# Side-chain changes in a minibinder for a DUF2147 domain protein

The target was a DUF2147 domain-containing protein from Chitinophagaceae.

Target sequence: MKALLVSFAILTSAIAATAQDAAVGKWWTPKRDGQIEVFKATSGKYFGKLIWGKTPGKKDEKNPDPALRSRDLVGINLFTGFAYDADDKEWVDGKIYDPTSGKTYSCKLWLTDNNKVMNVRGYIGFSLLGRTEKFSRVE

Starting binder sequence: SFEAEVAEITAEFTPAEREAVKRLAAYVRREVDALIAAERKELGGGSEAVEKYLAELKAEFMEEWEEELKRELAKLQKRKRAAKKAKGGNN

The predicted pose of the binder on its target:
Amino acid sequence: MKALLVSFAILTSAIAATAQDAAVGKWWTPKRDGQIEVFKATSGKYFGKLIWGKTPGKKDEKNPDPALRSRDLVGINLFTGFAYDADDKEWVDGKIYDPTSGKTYSCKLWLTDNNKVMNVRGYIGFSLLGRTEKFSRVE
Amino acid sequence: SFEAEVAEITAEFTPAEREAVKRLAAYVRREVDALIAAERKELGGGSEAVEKYLAELKAEFMEEWEEELKRELAKLQKRKRAAKKAKGGNN
Repeated sequence: MKALLVSFAILTSAIAATAQDAAVGKWWTPKRDGQIEVFKATSGKYFGKLIWGKTPGKKDEKNPDPALRSRDLVGINLFTGFAYDADDKEWVDGKIYDPTSGKTYSCKLWLTDNNKVMNVRGYIGFSLLGRTEKFSRVE
Repeated sequence: SFEAEVAEITAEFTPAEREAVKRLAAYVRREVDALIAAERKELGGGSEAVEKYLAELKAEFMEEWEEELKRELAKLQKRKRAAKKAKGGNN
């Protein structure tokens, strides 16, 4: 019996990531001045926390709640409450907080470029009235 | 072109549905114009800098709007095909 046949035994175990968890991980902001970590909470919803910013110690000064204006921007959730839509392969019904304006928008997101680009669309009312920004996966 | 791409995606839509898509597009254009007009009023329009900013803002909304419309129409196309399959085409 040839040792070659034993050597070609293929390890086929693979942890297949579920489609809904493809958004989990670290992402560069469009201008690469920050990093957001997307995670799935115990509620089953997805969130995105600002984990690094180019300007350390920057505060949430534009927040509409005066009690929150002294908090560091690093550590807050910028993406909140997204639910995975398996039919459309999108994370929907979420919110995005923009600390430069202090405003929160309705939001959805989807992945392209073999899950290396996250398209984040913030909108007013319905999704056609909005803008899309591209976040890049950190590797 | 955008019009050609929309025509391709909506080829299986009824004439009434294609007309509804045209009316939706016109509605969105009016809403973008209204949003820009409201922003001009807030900023105190009339300066060259303000008008340049508003033109760039409008361009961003209009460019991205076309891509979003195509994405949403593709979702509707998918649903129409699934519904047609579910009704069965067997004789």

All structures were predicted, and whether a change strengthened, weakened or maintained binding was decided by computation, not measurement.

## V32I

The V32I change, in the binder's second helix, was expected to enhance affinity over the starting design. Valine had only grazed the target's Leu129, and isoleucine did the same, while binder Trp65 lost its close contact with target Leu128. These contacts did not explain the gain. The mutant became the template, the best design so far and the basis for further changes.

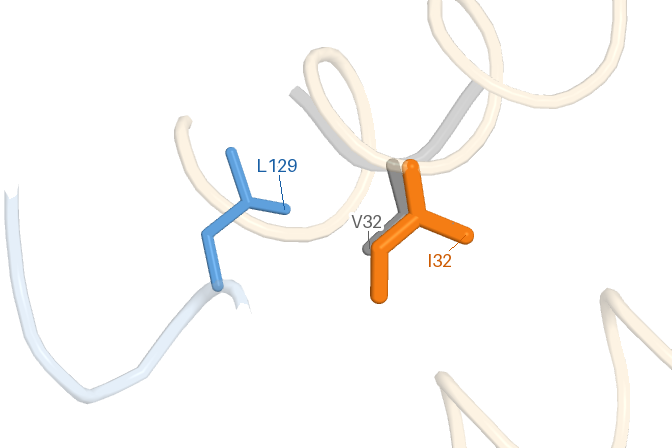
V32I beside target Leu129, with the old side chain in gray, the new one in orange and the target in blue. Here and below, any dashes link polar atoms that lie close in one sampled model; the text goes by what most predictions agree on, which may be fewer bonds.

## E64Y and R79N

With E64Y and R79N together, computed binding went down sharply. In the template's third helix, Glu64 formed a salt bridge with target Arg121, lay against Arg131 and hydrogen-bonded to the Thr132 backbone, while binder Arg79 paired with target Asp88. The mutant could not be placed reliably on the target. Lost charge pairing was a plausible cause, but the two changes could not be judged separately.

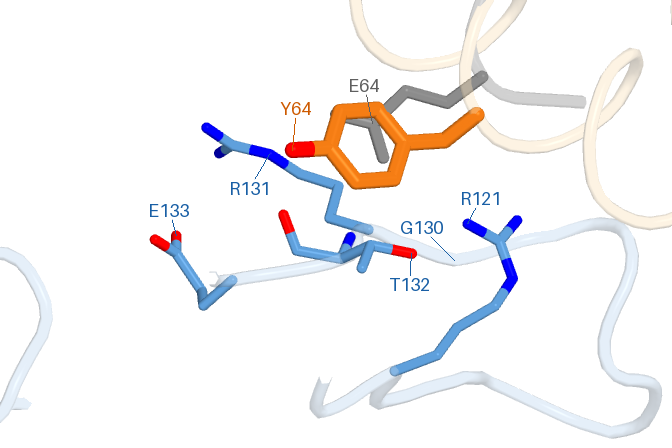
E64Y laid onto the template's pose, near target Arg121, Arg131 and Thr132.

## L35F and L57H

The mutant carrying L35F and L57H was far inferior by the score. Binder Leu35 had brushed target Leu129, whereas phenylalanine found no lasting contact. Histidine at 57, like leucine, only skimmed target Arg131. Binder Val28 also came away from target Phe126, so one or both rings may have disturbed the seating of the helices.

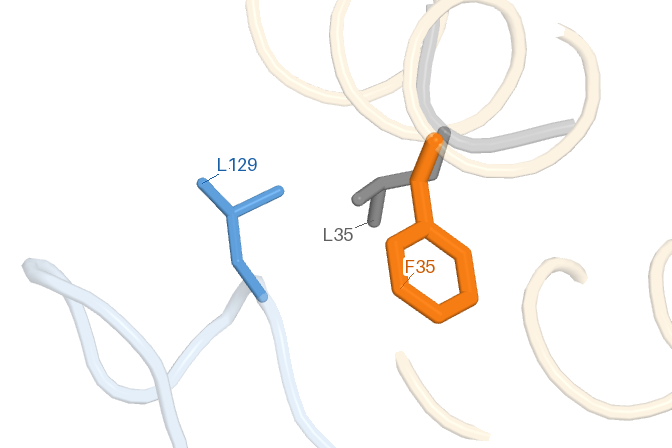
L35F, shown with target Leu129.

## F61L

F61L was expected to reduce affinity. Phe61, in the binder's third helix, rested against Gly130 and Arg131 on a target strand, but leucine made only glancing contact with Gly130. Glycine leaves the backbone of a strand exposed, and the shorter, branched leucine probably lacked the reach to cover this surface.

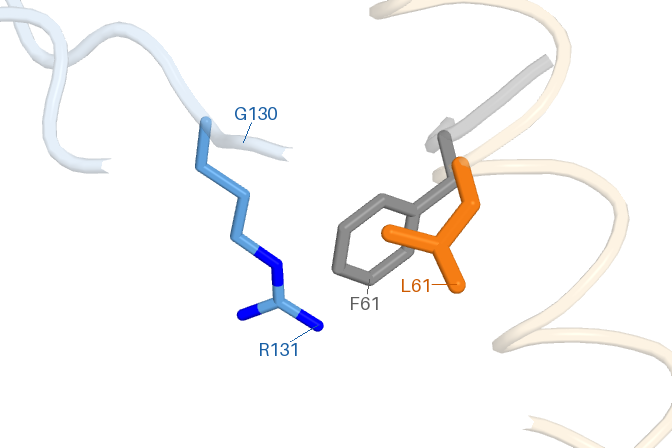
F61L next to target Gly130 and Arg131.

## R71F

Computed binding fell steeply with R71F. From the third helix, binder Arg71 formed a salt bridge with target Glu90 and leaned on Trp110, although it also lay near the like charge of Lys108. The mutant had no dependable bound arrangement. An aromatic ring might suit a neighboring tryptophan, but it apparently could not stand in for the charged group.

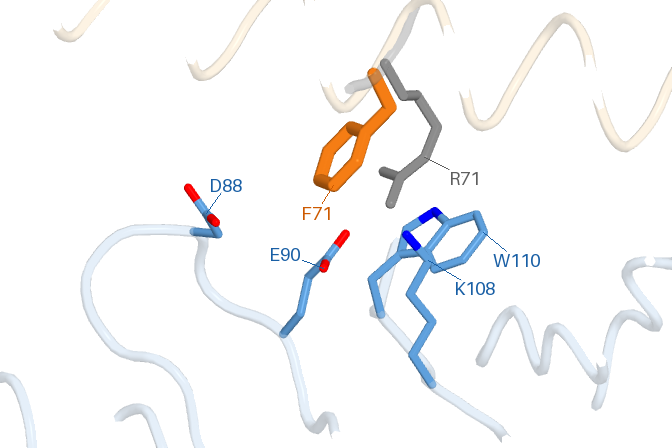
R71F superimposed on the template's pose, with target Asp88, Glu90, Lys108 and Trp110.

## F61S

By the score, F61S was much inferior to the template. The ring that had covered target Gly130 and Arg131 was gone, and the binder's position became uncertain. Serine was presumably too small and polar to replace that nonpolar surface.

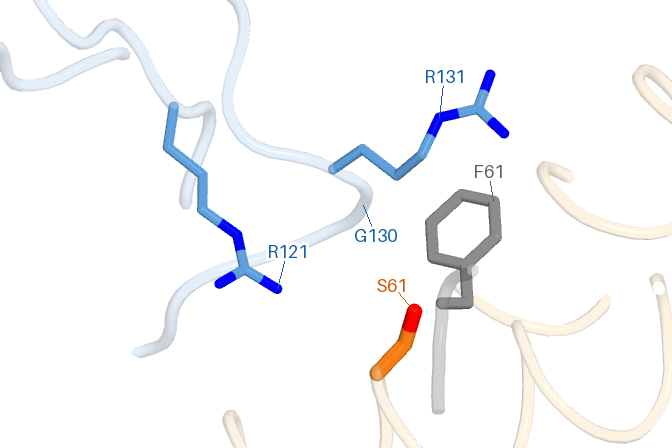
F61S among target Arg121, Gly130 and Arg131.

## R71A

The R71A change was expected to reduce affinity greatly. Alanine offered neither a charge for target Glu90 nor a long chain to lay on Trp110, and no credible complex emerged. Since both a small and a large nonpolar residue had fared badly, the loss of arginine seemed a likelier cause than crowding.

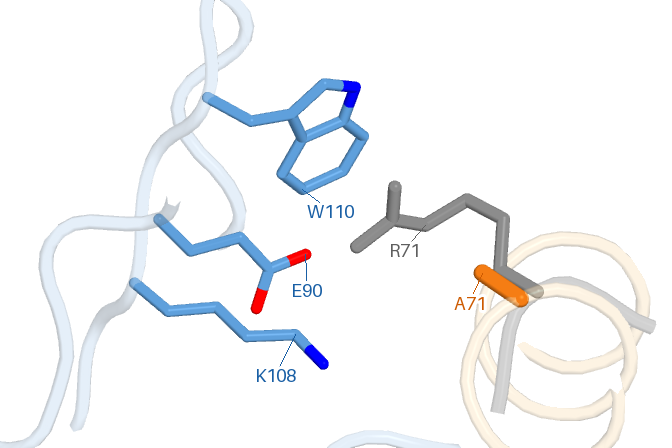
R71A overlaid on the template's pose, facing target Glu90, Lys108 and Trp110.

## L69V

L69V sent computed binding far down. Leu69, in the binder's third helix, sat against target Leu128, and so did valine, leaving the size of the loss unexplained by the contacts. Valine is shorter and, being branched next to the backbone, less suited to a helix, so the binder's own structure may have suffered.

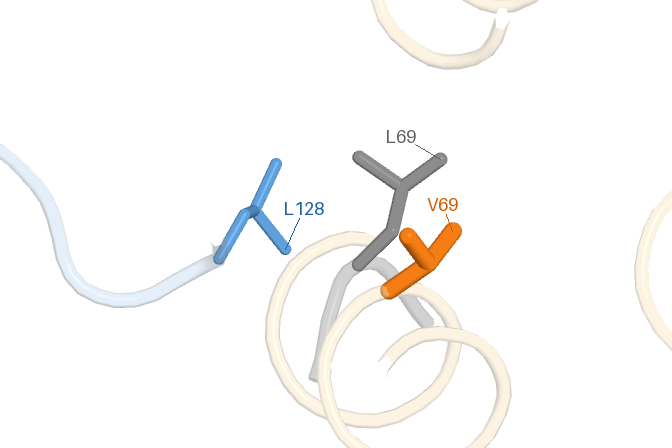
L69V alongside target Leu128.

## F61Q

The F61Q mutant proved greatly inferior by the score. Where phenylalanine had lain on target Gly130 and Arg131, glutamine yielded no well-defined interface. It has considerably more reach than serine, which suggested that length was not enough and that the position also needed nonpolar character.

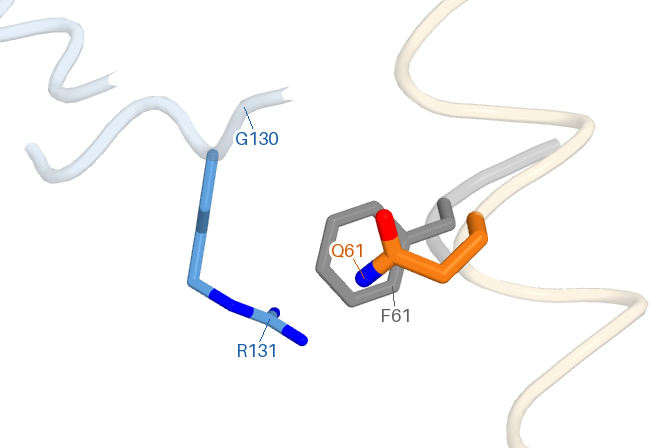
F61Q opposite target Gly130 and Arg131.

## E31L and W65S

When E31L and W65S were combined, computed binding went up. In the second helix, Glu31 had lain against target Leu129, and the new leucine met Phe126 of the same hydrophobic loop. In the third helix, Trp65 had been in only marginal contact with target Arg121 and Leu128, whereas serine hydrogen-bonded to the Leu128 backbone.

Both changes made chemical sense: one removed a charge from a greasy patch, and the other exchanged loosely engaged bulk for a directed bond. Neither was tested alone, so the gain belonged to the pair. Both joined V32I in the template.

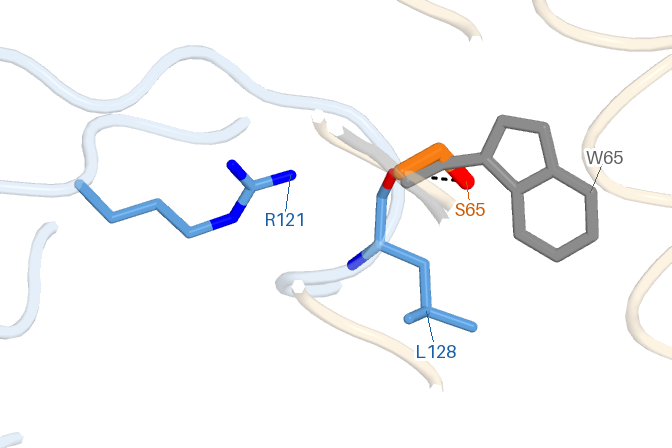
W65S with target Arg121 and Leu128.

## E64D

E64D left computed binding about the same. Aspartate preserved the salt bridge to target Arg121, the contact with Arg131 and the hydrogen bond to the Thr132 backbone. Binder Leu31 additionally reached target Leu129. Position 64 thus appeared to accept a carboxylate on either length of side chain, and the template kept glutamate.

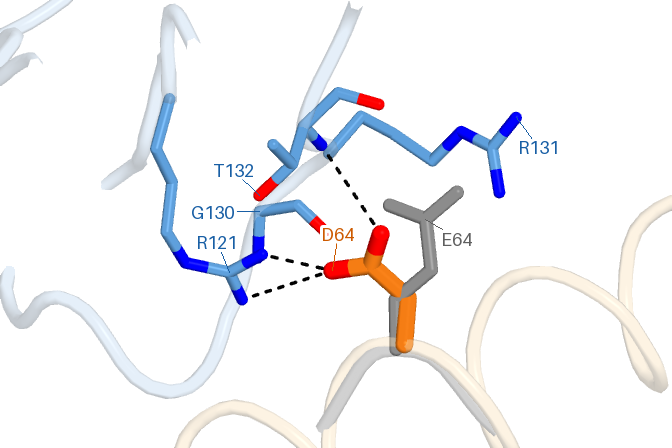
E64D beside target Arg121, Gly130, Arg131 and Thr132.

## E68Q

A large reduction in affinity was expected from E68Q. Glu68, in the binder's third helix, formed salt bridges with target Lys108 and Arg121, hydrogen-bonded to Ser127 and fitted against Arg121, Ser127 and Leu128. With glutamine, the binder could not be positioned with any certainty. The amide is nearly the same size and can still form hydrogen bonds, so the missing negative charge was the likely cause.

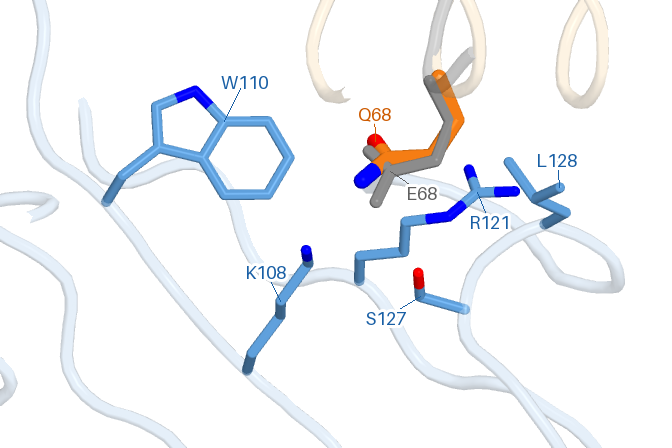
E68Q amid target Lys108, Trp110, Arg121, Ser127 and Leu128.

## E68K and R71E

The double change E68K and R71E was far inferior by the score, and it gave no trustworthy complex. In the template's arrangement, binder Lys68 would have faced target Lys108 and Arg121, and binder Glu71 would have faced target Glu90. The binder's net charge was unchanged, which suggested that the placement of each charge was what mattered.

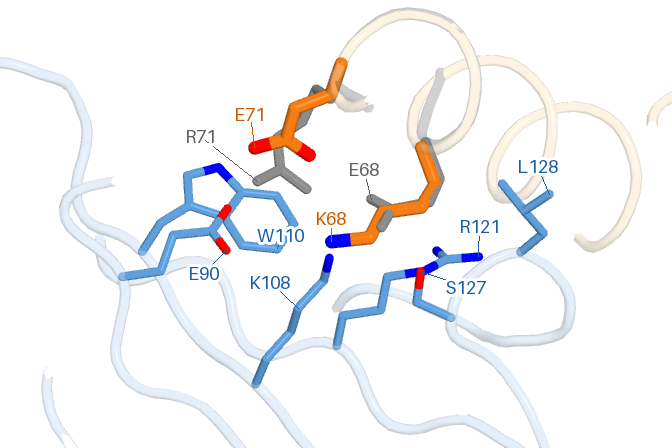
E68K and R71E laid onto the template's pose, near target Glu90, Lys108, Trp110 and Arg121.

## R71W and E72F

Computed binding dropped heavily with R71W and E72F. Binder Arg71 had engaged target Glu90 and Trp110, while binder Glu72 had paired with target Lys108 despite lying close to Glu90. The mutant's placement was unreliable. Two aromatic residues were probably a poor match for this network of alternating charges, although the share due to position 72 remained unknown.

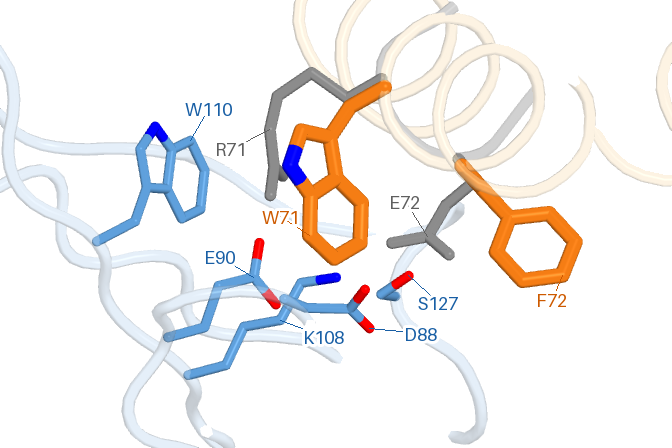
R71W and E72F superimposed on the template's pose, around target Glu90, Lys108 and Trp110.

## Y27S and R71I

Together, Y27S and R71I were expected to reduce affinity severely. Binder Tyr27 had only brushed target Phe126, and serine made no persistent contact. Isoleucine at 71 kept none of arginine's interactions with target Glu90 and Trp110, and binder Ser65 lost its hydrogen bond to the target's Leu128 backbone. The earlier single changes at 71 made R71I the natural suspect, without clearing Y27S.

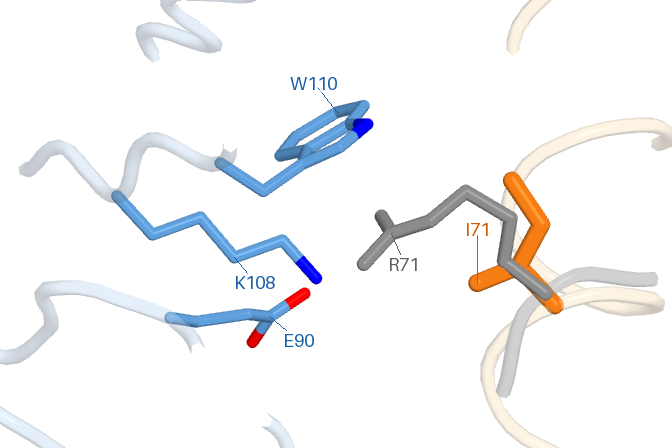
R71I, shown with target Glu90, Lys108 and Trp110.

## I9L and E68D

The mutant with I9L and E68D was inferior by the score. Position 9, in the first helix, had no regular contact with the target before or after. Asp68 retained glutamate's interactions and added a hydrogen bond to the backbone of target Leu128. Target Phe126 lost binder Val28 and Leu31 but gained Leu24. Meanwhile, binder Leu31 shifted to target Leu129, and binder Glu64 gained a salt bridge to target Arg131.

The shorter acid may have kept its partners at the cost of a poorer fit along the hydrophobic loop, though an effect of I9L within the binder could not be excluded.

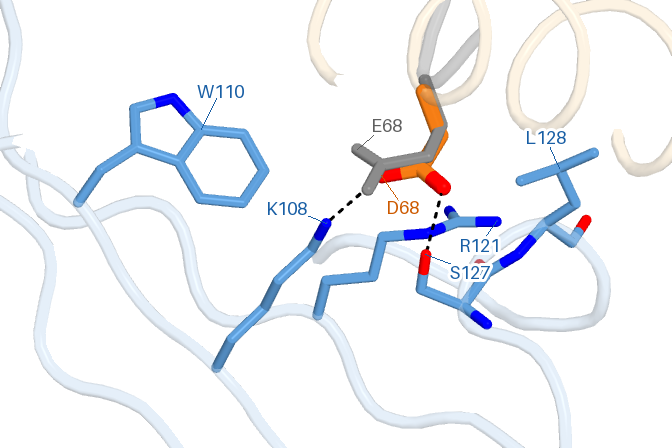
E68D among target Lys108, Arg121, Ser127 and Leu128.

## S65W and R71S

Pairing S65W with R71S drove computed binding sharply down. The first change removed the serine that had bonded to the backbone of target Leu128, and the second removed the partner of target Glu90 and Trp110. No convincing binding mode remained. Earlier templates had formed a modelled interface with Trp65, so the loss of Arg71 was probably the heavier blow.

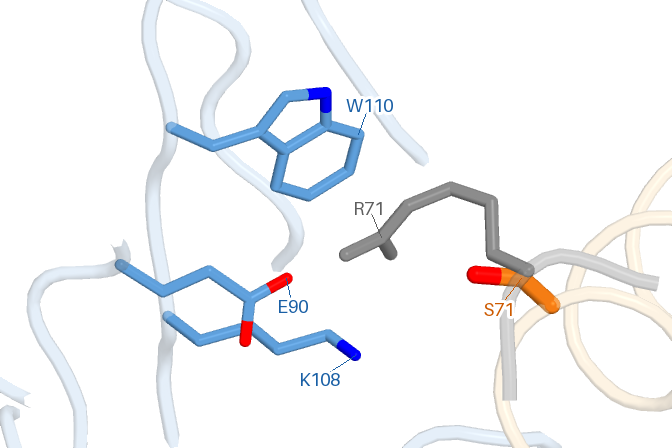
R71S near target Glu90, Lys108 and Trp110.

## G89K

G89K was expected to leave affinity essentially unchanged. The position lay in a loop near the binder's C terminus, where neither glycine nor lysine held on to the target. The added charge was presumably too remote to matter, and the change was not carried forward.

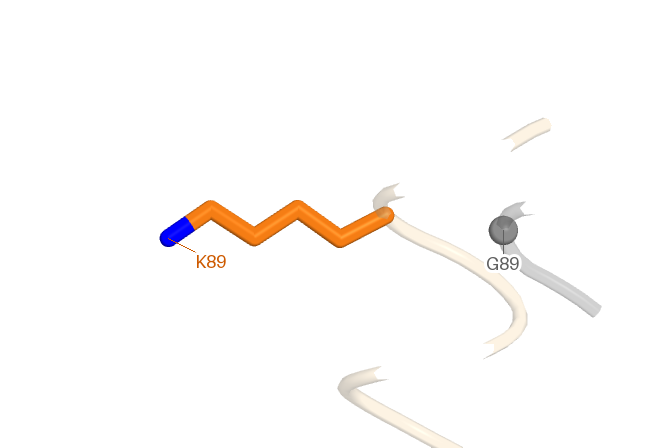
G89K, with no target residue close enough to be drawn.

## F61M

The F61M mutant was superior by the score. Phenylalanine had contacted target Gly130 and Arg131, while methionine lay against Arg131 alone. Binder Leu57 now also settled on that arginine, binder Glu64 formed a salt bridge with it, and binder Leu31 gained contact with target Leu129. In exchange, binder Glu64 and Glu68 gave up their salt bridges to target Arg121.

Methionine is longer than leucine, less polar than serine or glutamine and more flexible than phenylalanine. That combination may have let its neighbors close around the target's Arg131. The change was kept.

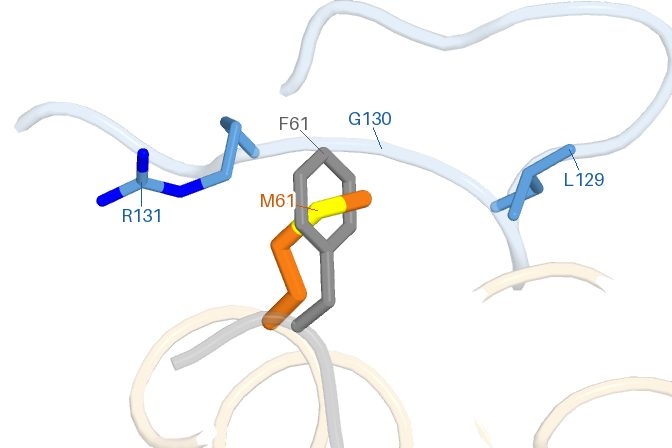
F61M beside target Leu129, Gly130 and Arg131.

## The final design and the target's preferences

The best design overall carried V32I, E31L, W65S and F61M. It was far superior to the starting binder by the score, and its interface was predicted with confidence.

Final binder sequence: SFEAEVAEITAEFTPAEREAVKRLAAYVRRLIDALIAAERKELGGGSEAVEKYLAELKAEMMEESEEELKRELAKLQKRKRAAKKAKGGNN

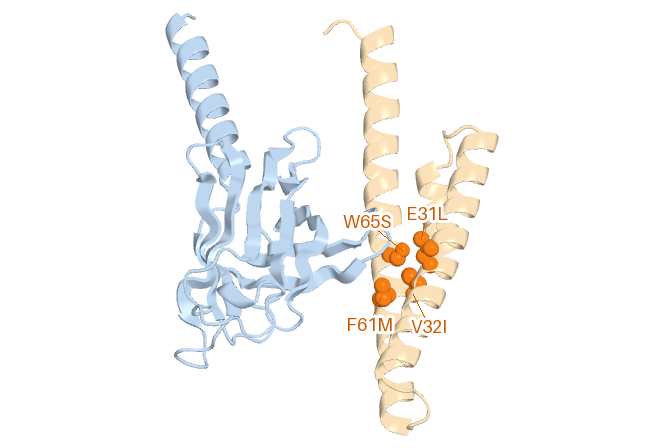
The whole final complex, with the target in pale blue, the binder in pale orange and the side chains that differ from the start as orange spheres.

The predictions favored a binder whose third helix matched the target's charges locally. Position 68 was best served by glutamate, reaching target Lys108 and Ser127, and position 71 by arginine, spanning target Glu90 and Trp110. Either acid served at 64. Binder Glu60, Glu72, Lys75 and Arg79 extended the charge pairing, although none was tested alone.

Along the target's loop from Phe126 to Leu129, the favored surface was nonpolar, supplied by binder Leu24, Val28, Leu31, Leu35 and Leu69, with Ile32 nearby and Ser65 bonding to the loop's backbone. Against target Arg131, position 61 called for a nonpolar side chain with enough reach, methionine ahead of phenylalanine and both ahead of leucine.

The predictions argued against removing or reversing the charges at 68 and 71, placing a polar residue at 61, shortening Leu69 to valine, and introducing rings at 35 and 57 together. Chemical similarity was an unreliable guide, since changes as modest as E68Q and L69V carried large computed penalties.